How does a protein grip a surface that mixes acids, bases and aromatic rings with the polar backbone of a strand? Burying a polar group costs it its water, so the binder must offer something in return. That is the problem at a site formed by helix and strand on our target, the iron-only hydrogenase system regulator from Bacteroidota, or possibly one domain of it.

Here is the target: MSYNIIGILVRKPEAGSIKLQEVLTRYGNVIRNRLGIHRDEVAGGIIILDIYGDNNQKELFYKELDSIDGIEYKHINL

And here is our starting binder, a nanobody: QVQLVESGGGLVQAGGSLRLSCAASESMLYLSAMGWFRQAPGPEREFVATIGVYSGRTYYRNSVKGRFTISRDNAKNTVYLQMNNMKPEDTAVYYCAASQTSRATDPELYDYWGQGTQVTVSS

Predicted starting complex, target first:
């Protein structure tokens, strides 16, 4: 069994936070666990997601993430 | 492992066009970006263009905006760089690269690299 983790840096929350929250809500079915981390140097914080489920739904989720201004994300496959 | 294979390099006259292709050996599900870098004589690979694997969003080095277009064909796991109105300063080895990090323009964020293809622009 592999584990899919997404790390999200919210660098410009004024540009990305509303859309990001909408996307996270819409794709709640592929998000097993969600952790928020506050760091002074990252204005909107860091969000860690434990991703699971259907590959087609994951691709749609990643497409939405990729469209959001003001964030960066990285795939981690464990 | 993802393997990247470039093609389409060669010699072109100034003002001419070339199209580079980069085929990936497998599904890009766990990658966030693909892009093109170039290296003229000297130590550094220079960012040229990147495209989001899922969204198709593009970013370009300022000096190539309006002349180069990056695109992708998801069905073939292939990324293209259309280079128009080429100039002698575009002469370089062009590398295809892929990253797990979104919006990556720094070569240090790229984990997979092609072999490179020579592009030479004669005046």
């Amino acid at each position: 069994m592999s584990y899919n983790i997404i790390g999200i840096l919210v660098r410009k929350p004024e540009a990305g936070s509303i859309k990001l929250q909408e996307v996270l809500t819409r794709y709640g079915n592929v998000i097993r666990n969600r952790l928020g981390i506050h760091r002074d140097e990252v204005a909107g914080g860091i969000i860690i997601l434990d991703i699971y489920g259907d590959n087609n739904q994951k691709e749609l989720f990643y497409k939405e993430l990729d469209s959001i201004d003001g964030i960066e994300y990285k795939h981690i496959n464990l | 492992q993802v393997q990247l294979v470039e093609s389409g390099g060669g010699l072109v006259q100034a003002g001419g066009s070339l199209r580079l292709s980069c085929a990936a050996s497998e599904s890009m599900l766990y990658l966030s970006a693909m892009g093109w870098f170039r290296q003229a004589p000297g130590p550094e690979r220079e960012f040229v263009a990147t495209i989001g694997v899922y969204s198709g969003r593009t970013y370009y080095r300022n000096s190539v905006k309006g002349r180069f277009t990056i695109s992708r064909d998801n069905a073939k796991n292939t990324v293209y760089l259309q280079m128009n109105n080429m100039k002698p300063e575009d002469t370089a080895v062009y590398y295809c690269a892929a990253s797990q990090t979104s919006r990556a323009t720094d070569p240090e964020l790229y984990d997979y690299w092609g072999q490179g293809t020579q592009v030479t622009v004669s005046s």

Every complex is a computer model, and every binding outcome is predicted from those models, not measured. Residues are numbered sequentially along each chain. All replacements are in the binder, whose binding loops are CDR1, CDR2 and CDR3, and each variant is built on and compared with the best design so far.

## Variant 1: position 54

With tyrosine 54 changed to aspartate, predicted binding is far worse. The CDR2 tyrosine rests against the target's Tyr62, Lys63 and His75, whereas the variant finds no reliable binding mode. Aspartate probably suffers twice, giving up a broad ring and bringing negative charge near the target's Glu59 and Asp66.

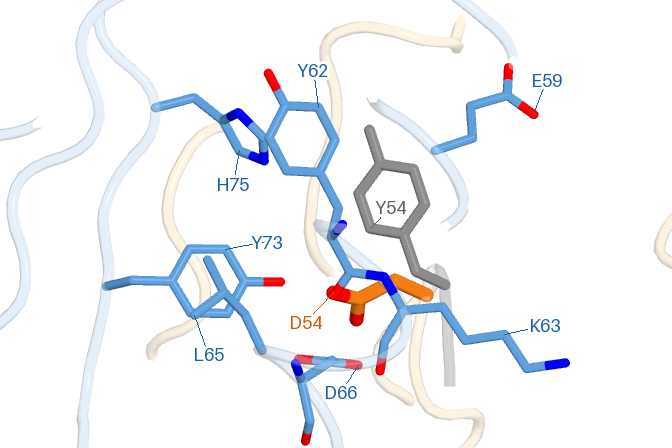
Tyrosine 54 to aspartate, overlaid on the earlier pose near Tyr62, Lys63 and His75, with the old side chain gray, the new one orange and target residues blue. These views use one predicted model apiece and draw its polar contacts as dashes; a bond that most other predictions lack is treated as absent in the text.

## Variant 2: position 54

Next we change tyrosine 54 to leucine, and predicted affinity falls. Again the model cannot place the binder with confidence. Leucine is uncharged and greasy, but branched rather than flat, so hydrophobicity alone seems a poor substitute for the ring.

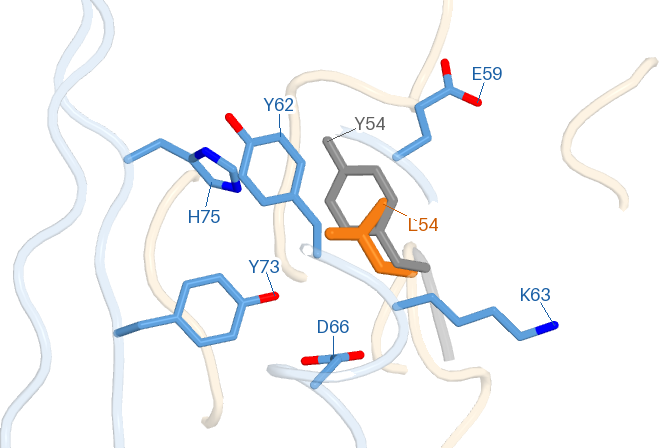
Tyrosine 54 to leucine, overlaid on the earlier pose near the target's Tyr62, Lys63 and His75.

## Variant 3: position 101

Threonine 101 to proline leaves the modelled hold far looser. This CDR3 threonine only grazes the target's Tyr73 and Lys74, yet no dependable pose survives. Look at its neighbours: binder residues 100 and 102 form backbone hydrogen bonds with the target's strand. Proline restricts the backbone and may distort that pairing.

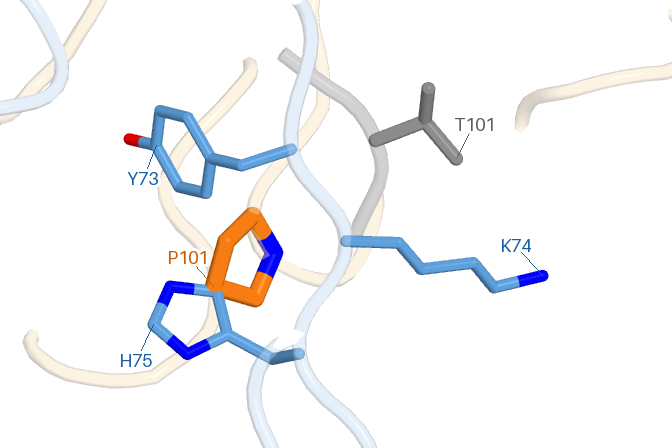
Threonine 101 to proline, overlaid on the earlier pose beside the target's Tyr73, Lys74 and His75.

## Variant 4: position 102

Under serine 102 to asparagine, predicted binding is essentially unaffected. Like serine, asparagine lies against the target's Tyr73 and hydrogen-bonds to its backbone through both main chain and side chain. It adds a bond to the target's Asp66, and binder Thr101 now meets Glu72, but these extras bring no clear benefit. We keep serine.

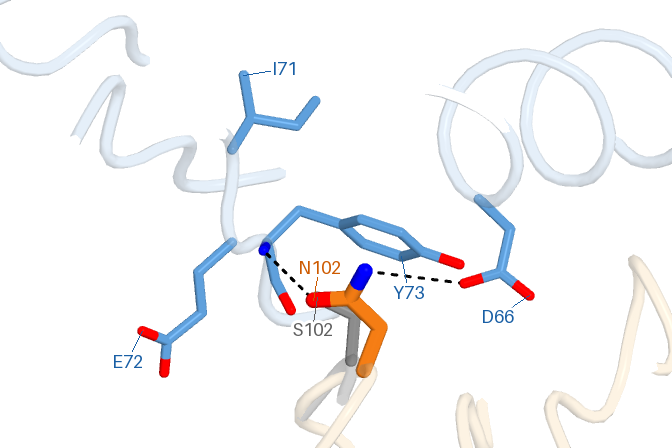
Serine 102 to asparagine, with the target's Asp66, Glu72 and Tyr73.

## Variant 5: position 32

Now we change serine 32 to alanine, and predicted affinity rises. Both residues sit in CDR1 against the target's Tyr73, so the contacts do not explain the gain. Perhaps a methyl group is cheaper to bury there than a hydroxyl. This becomes the best design so far.

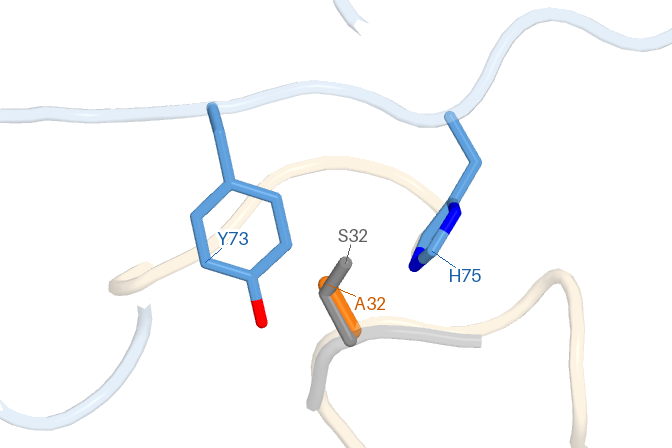
Serine 32 to alanine, with the target's Tyr73 and His75.

## Variant 6: position 101

Threonine 101 to serine leaves the modelled hold about as it was. Both side chains just brush the target's Tyr73 and Lys74, so threonine's extra methyl appears to contribute little. Threonine stays.

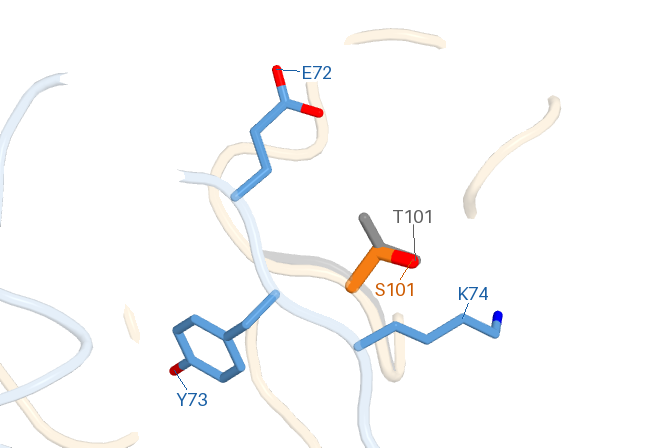
Threonine 101 to serine, beside the target's Glu72, Tyr73 and Lys74.

## Variant 7: position 101

With threonine 101 changed to leucine, predicted binding is much the same. The longer side chain reaches the target's Glu72 as well as Tyr73 and Lys74, but only lightly. This position seems to care more about backbone shape than side-chain size, and we retain threonine.

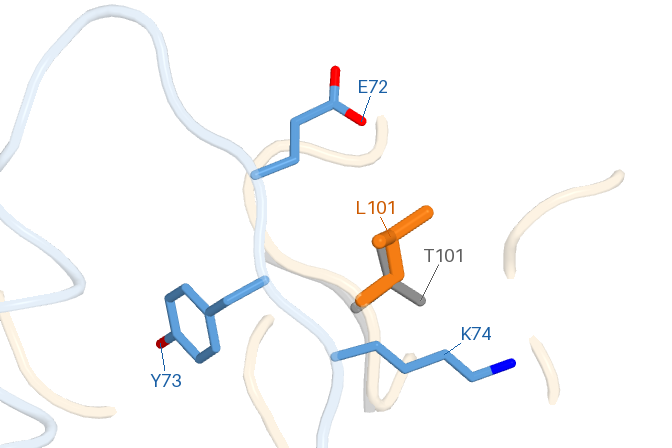
Threonine 101 to leucine, beside the target's Glu72, Tyr73 and Lys74.

## Variant 8: positions 31, 32, 100 and 106

Here we combine leucine 31 to isoleucine, alanine 32 to serine, glutamine 100 to asparagine and aspartate 106 to asparagine, and predicted affinity falls. Ser32 and Asn100 each add a hydrogen bond to the target's His75, and Asn100 packs against Lys74 and His75. Position 31 loses its faint touch on His75, while 106 has no steady contact either way.

More hydrogen bonds, then, need not mean a better design. Undoing the alanine may contribute, but we cannot separate the four effects.

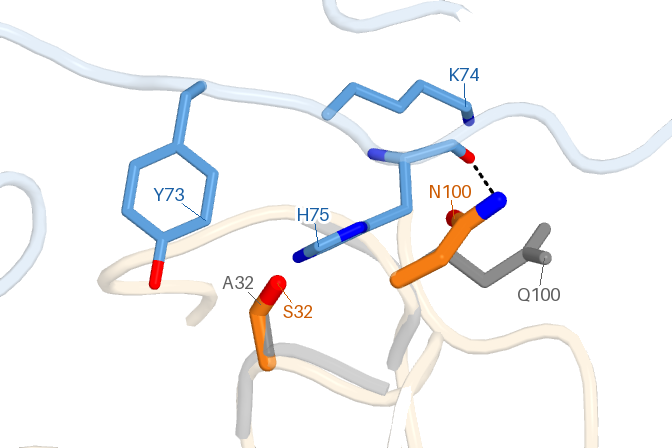
Glutamine 100 to asparagine and alanine 32 to serine, with the target's Tyr73, Lys74 and His75.

## Variant 9: positions 52, 57, 103 and 111

Glycine 52 to asparagine, arginine 57 to proline, arginine 103 to leucine and aspartate 111 to proline together leave the modelled hold far looser. No convincing complex emerges. Beforehand, Arg57 forms a salt bridge with the target's Asp69 and bonds to the backbone of Ser67, while Arg103 bonds to the backbone of Ile68 and Ile71. Gly52 and Asp111 merely skim the target. Losing both arginines could be responsible, but so could the two prolines.

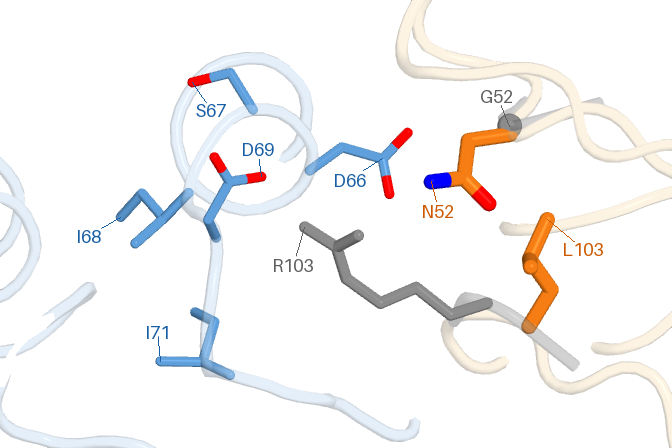
Arginine 103 to leucine and glycine 52 to asparagine, overlaid on the earlier pose near the target's Asp66, Ile68 and Ile71.

## Variant 10: position 29

Under leucine 29 to glutamine, predicted binding hardly changes. The CDR1 leucine leans on the target's Glu59 and Tyr62, while glutamine makes only glancing contact with Asn55, Tyr62 and His75. That packing is apparently dispensable, though leucine stays.

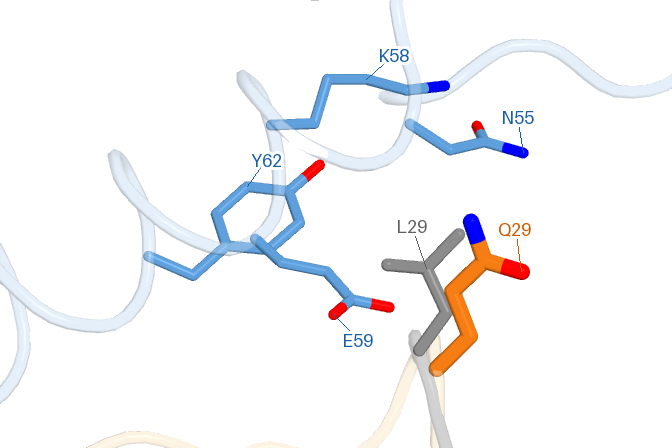
Leucine 29 to glutamine, with the target's Asn55, Glu59 and Tyr62.

## Variant 11: position 54

We change tyrosine 54 to histidine, and predicted affinity rises. Histidine covers the same target residues as tyrosine does at this stage: Glu59, Tyr62 and Lys63. Meanwhile, binder Leu29 gains contact with the target's Asn55, and binder Tyr30 a hydrogen bond to Lys58. Unlike aspartate or leucine, histidine keeps a flat ring, and its smaller size may let CDR1 settle differently. We carry it forward.

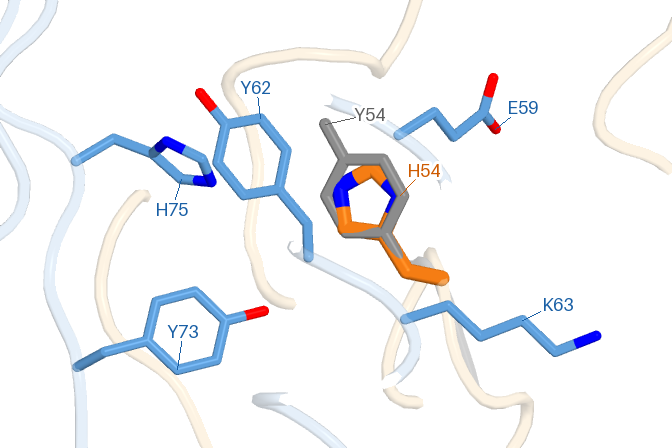
Tyrosine 54 to histidine, with the target's Glu59, Tyr62 and Lys63.

## Variant 12: positions 30, 52, 100 and 101

Tyrosine 30 to glycine, glycine 52 to histidine, glutamine 100 to leucine and threonine 101 to serine together leave the modelled hold tighter. Position 30 trades its side-chain contacts with the target's Asn4, Lys58 and Asn77 for a backbone hydrogen bond to Asn77. His52 now packs against the target's Asp66. Leu100 preserves the backbone pairing with His75 and joins Ser101 against Lys74, whose long carbon chain could suit a leucine.

The binder's arginines rearrange too. Arg57 swaps its salt bridge to Asp69 for a bond to Asp66's backbone. Arg103 releases the backbone of Asp66 and Ile68 and lies against Glu72, near the target's like-charged Arg11. We cannot credit any one replacement, and all four go forward.

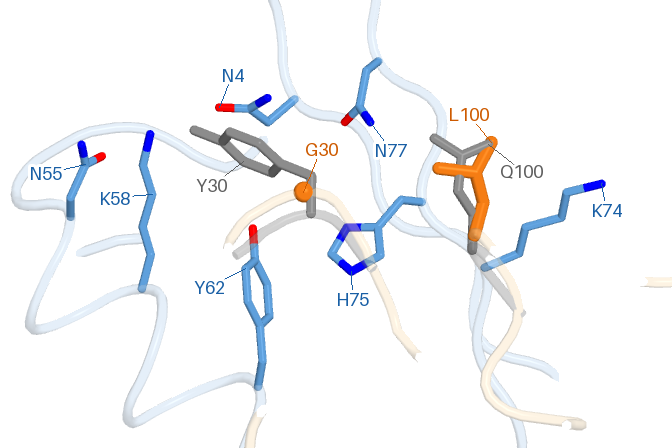
Tyrosine 30 to glycine and glutamine 100 to leucine, with the target's Asn4, Lys58, Lys74, His75 and Asn77.

## Variant 13: position 32

With alanine 32 changed to leucine, predicted binding is far worse. Leucine extends beyond the target's Tyr73 to Lys74 and His75, and binder His52 gains a hydrogen bond to Tyr73. But binder Leu31 loses its backbone bond to His75, and Arg103 its salt bridge with Glu72. The extra bulk probably wedges the loops out of position.

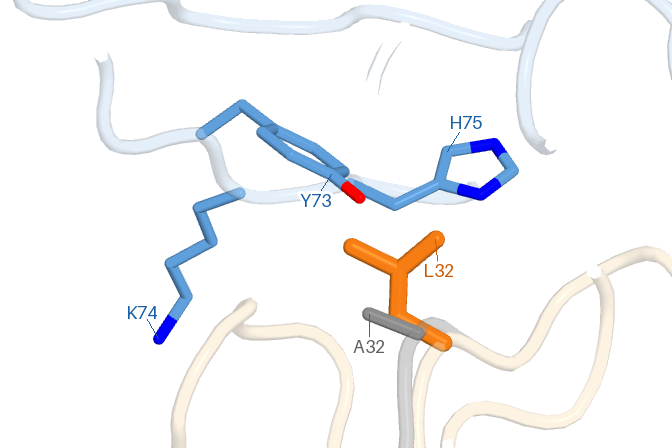
Alanine 32 to leucine, with the target's Tyr73, Lys74 and His75.

## Variant 14: position 102

We change serine 102 to aspartate, and predicted affinity falls sharply. Serine's bonds to the target's Tyr73 give way to a complex the model cannot settle. Recall that asparagine, nearly the same shape, is tolerated. Aspartate's side chain cannot donate a hydrogen bond, and its charge likely clashes with the target's Asp66 and Glu72.

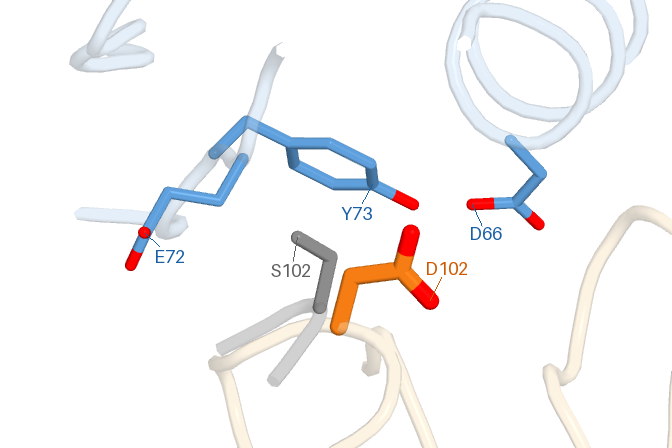
Serine 102 to aspartate, overlaid on the earlier pose near the target's Asp66, Glu72 and Tyr73.

## Variant 15: position 55

Serine 55 to glycine leaves the modelled hold tighter. This CDR2 position gives up its side-chain bond and packing with the target's Asp66 but keeps the backbone bond. Binder Arg57 leaves Asp66's backbone and regains its salt bridge to Asp69, while His54 loses touch with Glu59. Glycine's flexibility may let the loop sit more comfortably. This is now the best design so far.

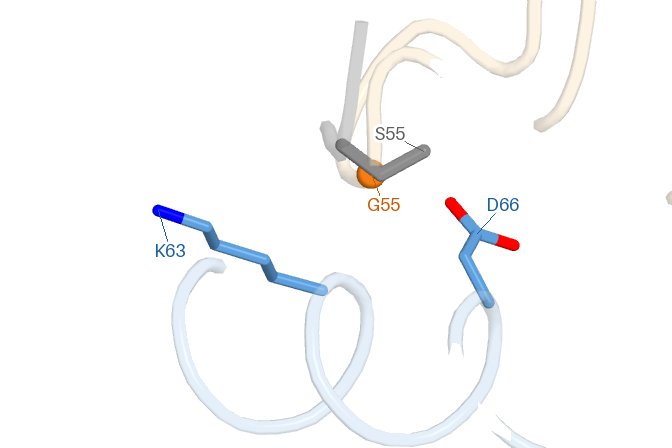
Serine 55 to glycine, with the target's Lys63 and Asp66.

## Variant 16: position 102

Under serine 102 to alanine, predicted binding is far worse. Alanine still touches the target's Tyr73, but both hydrogen bonds disappear, including the one between backbones. A side-chain donor, which serine and asparagine both offer, seems to secure this stretch against the strand.

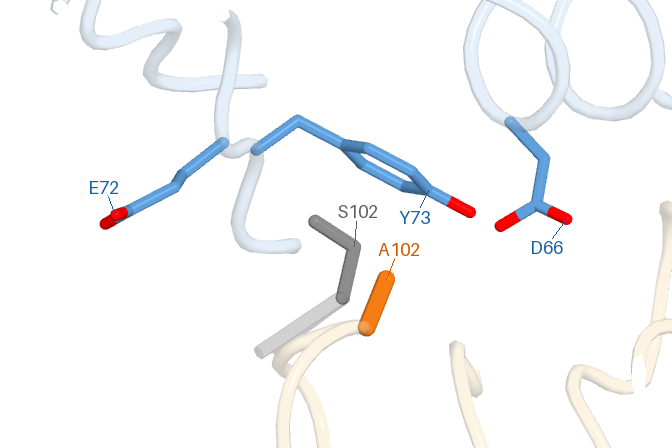
Serine 102 to alanine, with the target's Asp66, Glu72 and Tyr73.

## Variant 17: position 107

We change proline 107 to alanine, and predicted affinity holds steady. Neither residue makes lasting contact with the target, and CDR3 appears not to need proline's rigidity here. We keep the proline.

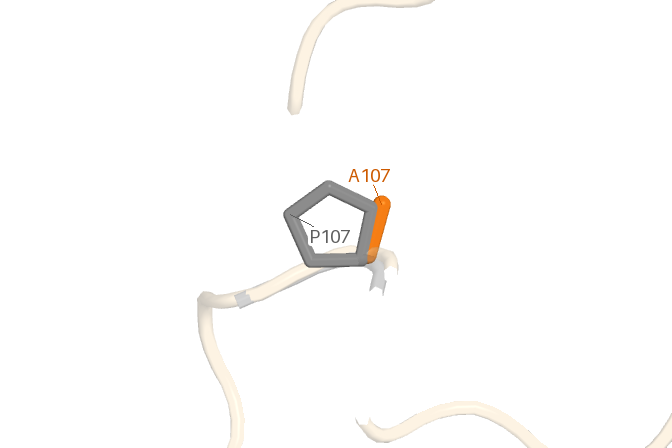
Proline 107 to alanine, with no target residue close enough to draw.

## Variant 18: position 110

Tyrosine 110 to phenylalanine leaves the modelled hold about as it was. This CDR3 ring has no steady target contact with or without its hydroxyl, which probably explains the indifference. Tyrosine stays.

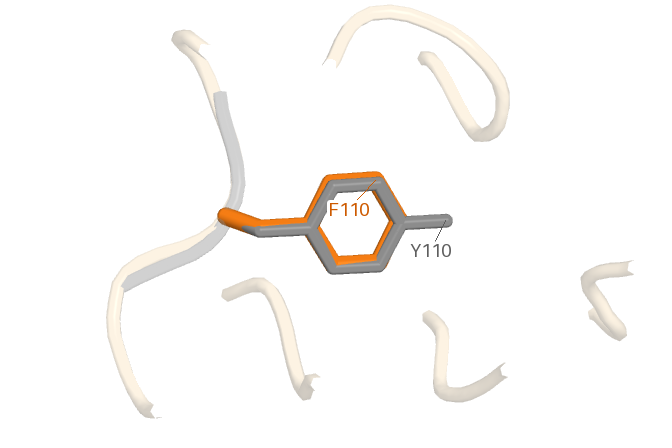
Tyrosine 110 to phenylalanine, with no target residue near enough to show.

## Variant 19: position 54

With histidine 54 changed to proline, predicted binding is far worse. Histidine rests on the target's Tyr62 and Lys63, while the proline variant has no trustworthy pose. Proline removes the aromatic face and may also bend the backbone beside Gly55's bond to the target's Asp66.

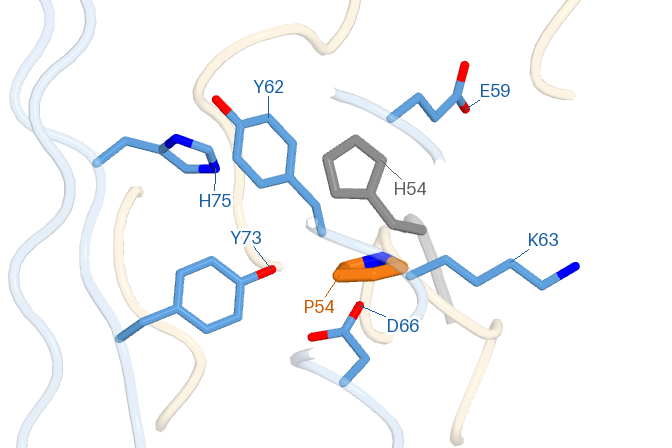
Histidine 54 to proline, overlaid on the earlier pose near the target's Tyr62, Lys63 and Asp66.

## What this target asks for

The overall best design is variant 15: QVQLVESGGGLVQAGGSLRLSCAASESMLGLAAMGWFRQAPGPEREFVATIHVHGGRTYYRNSVKGRFTISRDNAKNTVYLQMNNMKPEDTAVYYCAASLSSRATDPELYDYWGQGTQVTVSS

It carries the replacements Gly30, Ala32, His52, His54, Gly55, Leu100 and Ser101. Its interface is modelled with confidence, and its predicted binding is far better than at the start.

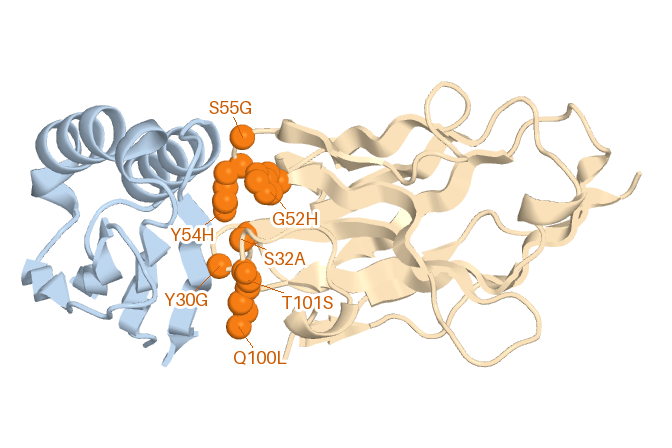
The final complex, with the target pale blue, the binder pale orange and side chains that differ from the start as orange spheres.

So what do the predictions favor? Along the target's strand, they favor backbone pairing from binder positions 100 and 102 to His75 and Tyr73. Position 102 needs a small, neutral hydrogen-bond donor, serine or asparagine, and position 32 does best with a small nonpolar alanine against Tyr73.

Along the target's helix, they favor a flat ring at 54, histidine above tyrosine, over Tyr62 and Lys63, followed by glycine at 55 offering its backbone to Asp66. Binder His52 on Asp66, Leu100 on Lys74 and Arg57 paired with Asp69 belong to the favored interface, though none is tested alone. Positions 29, 101, 107 and 110 show some tolerance.

The predictions argue against aspartate at 54 or 102, proline at 54 or 101, leucine at 32 or 54, and alanine at 102, which leaves the target's strand without its hydrogen-bond partner.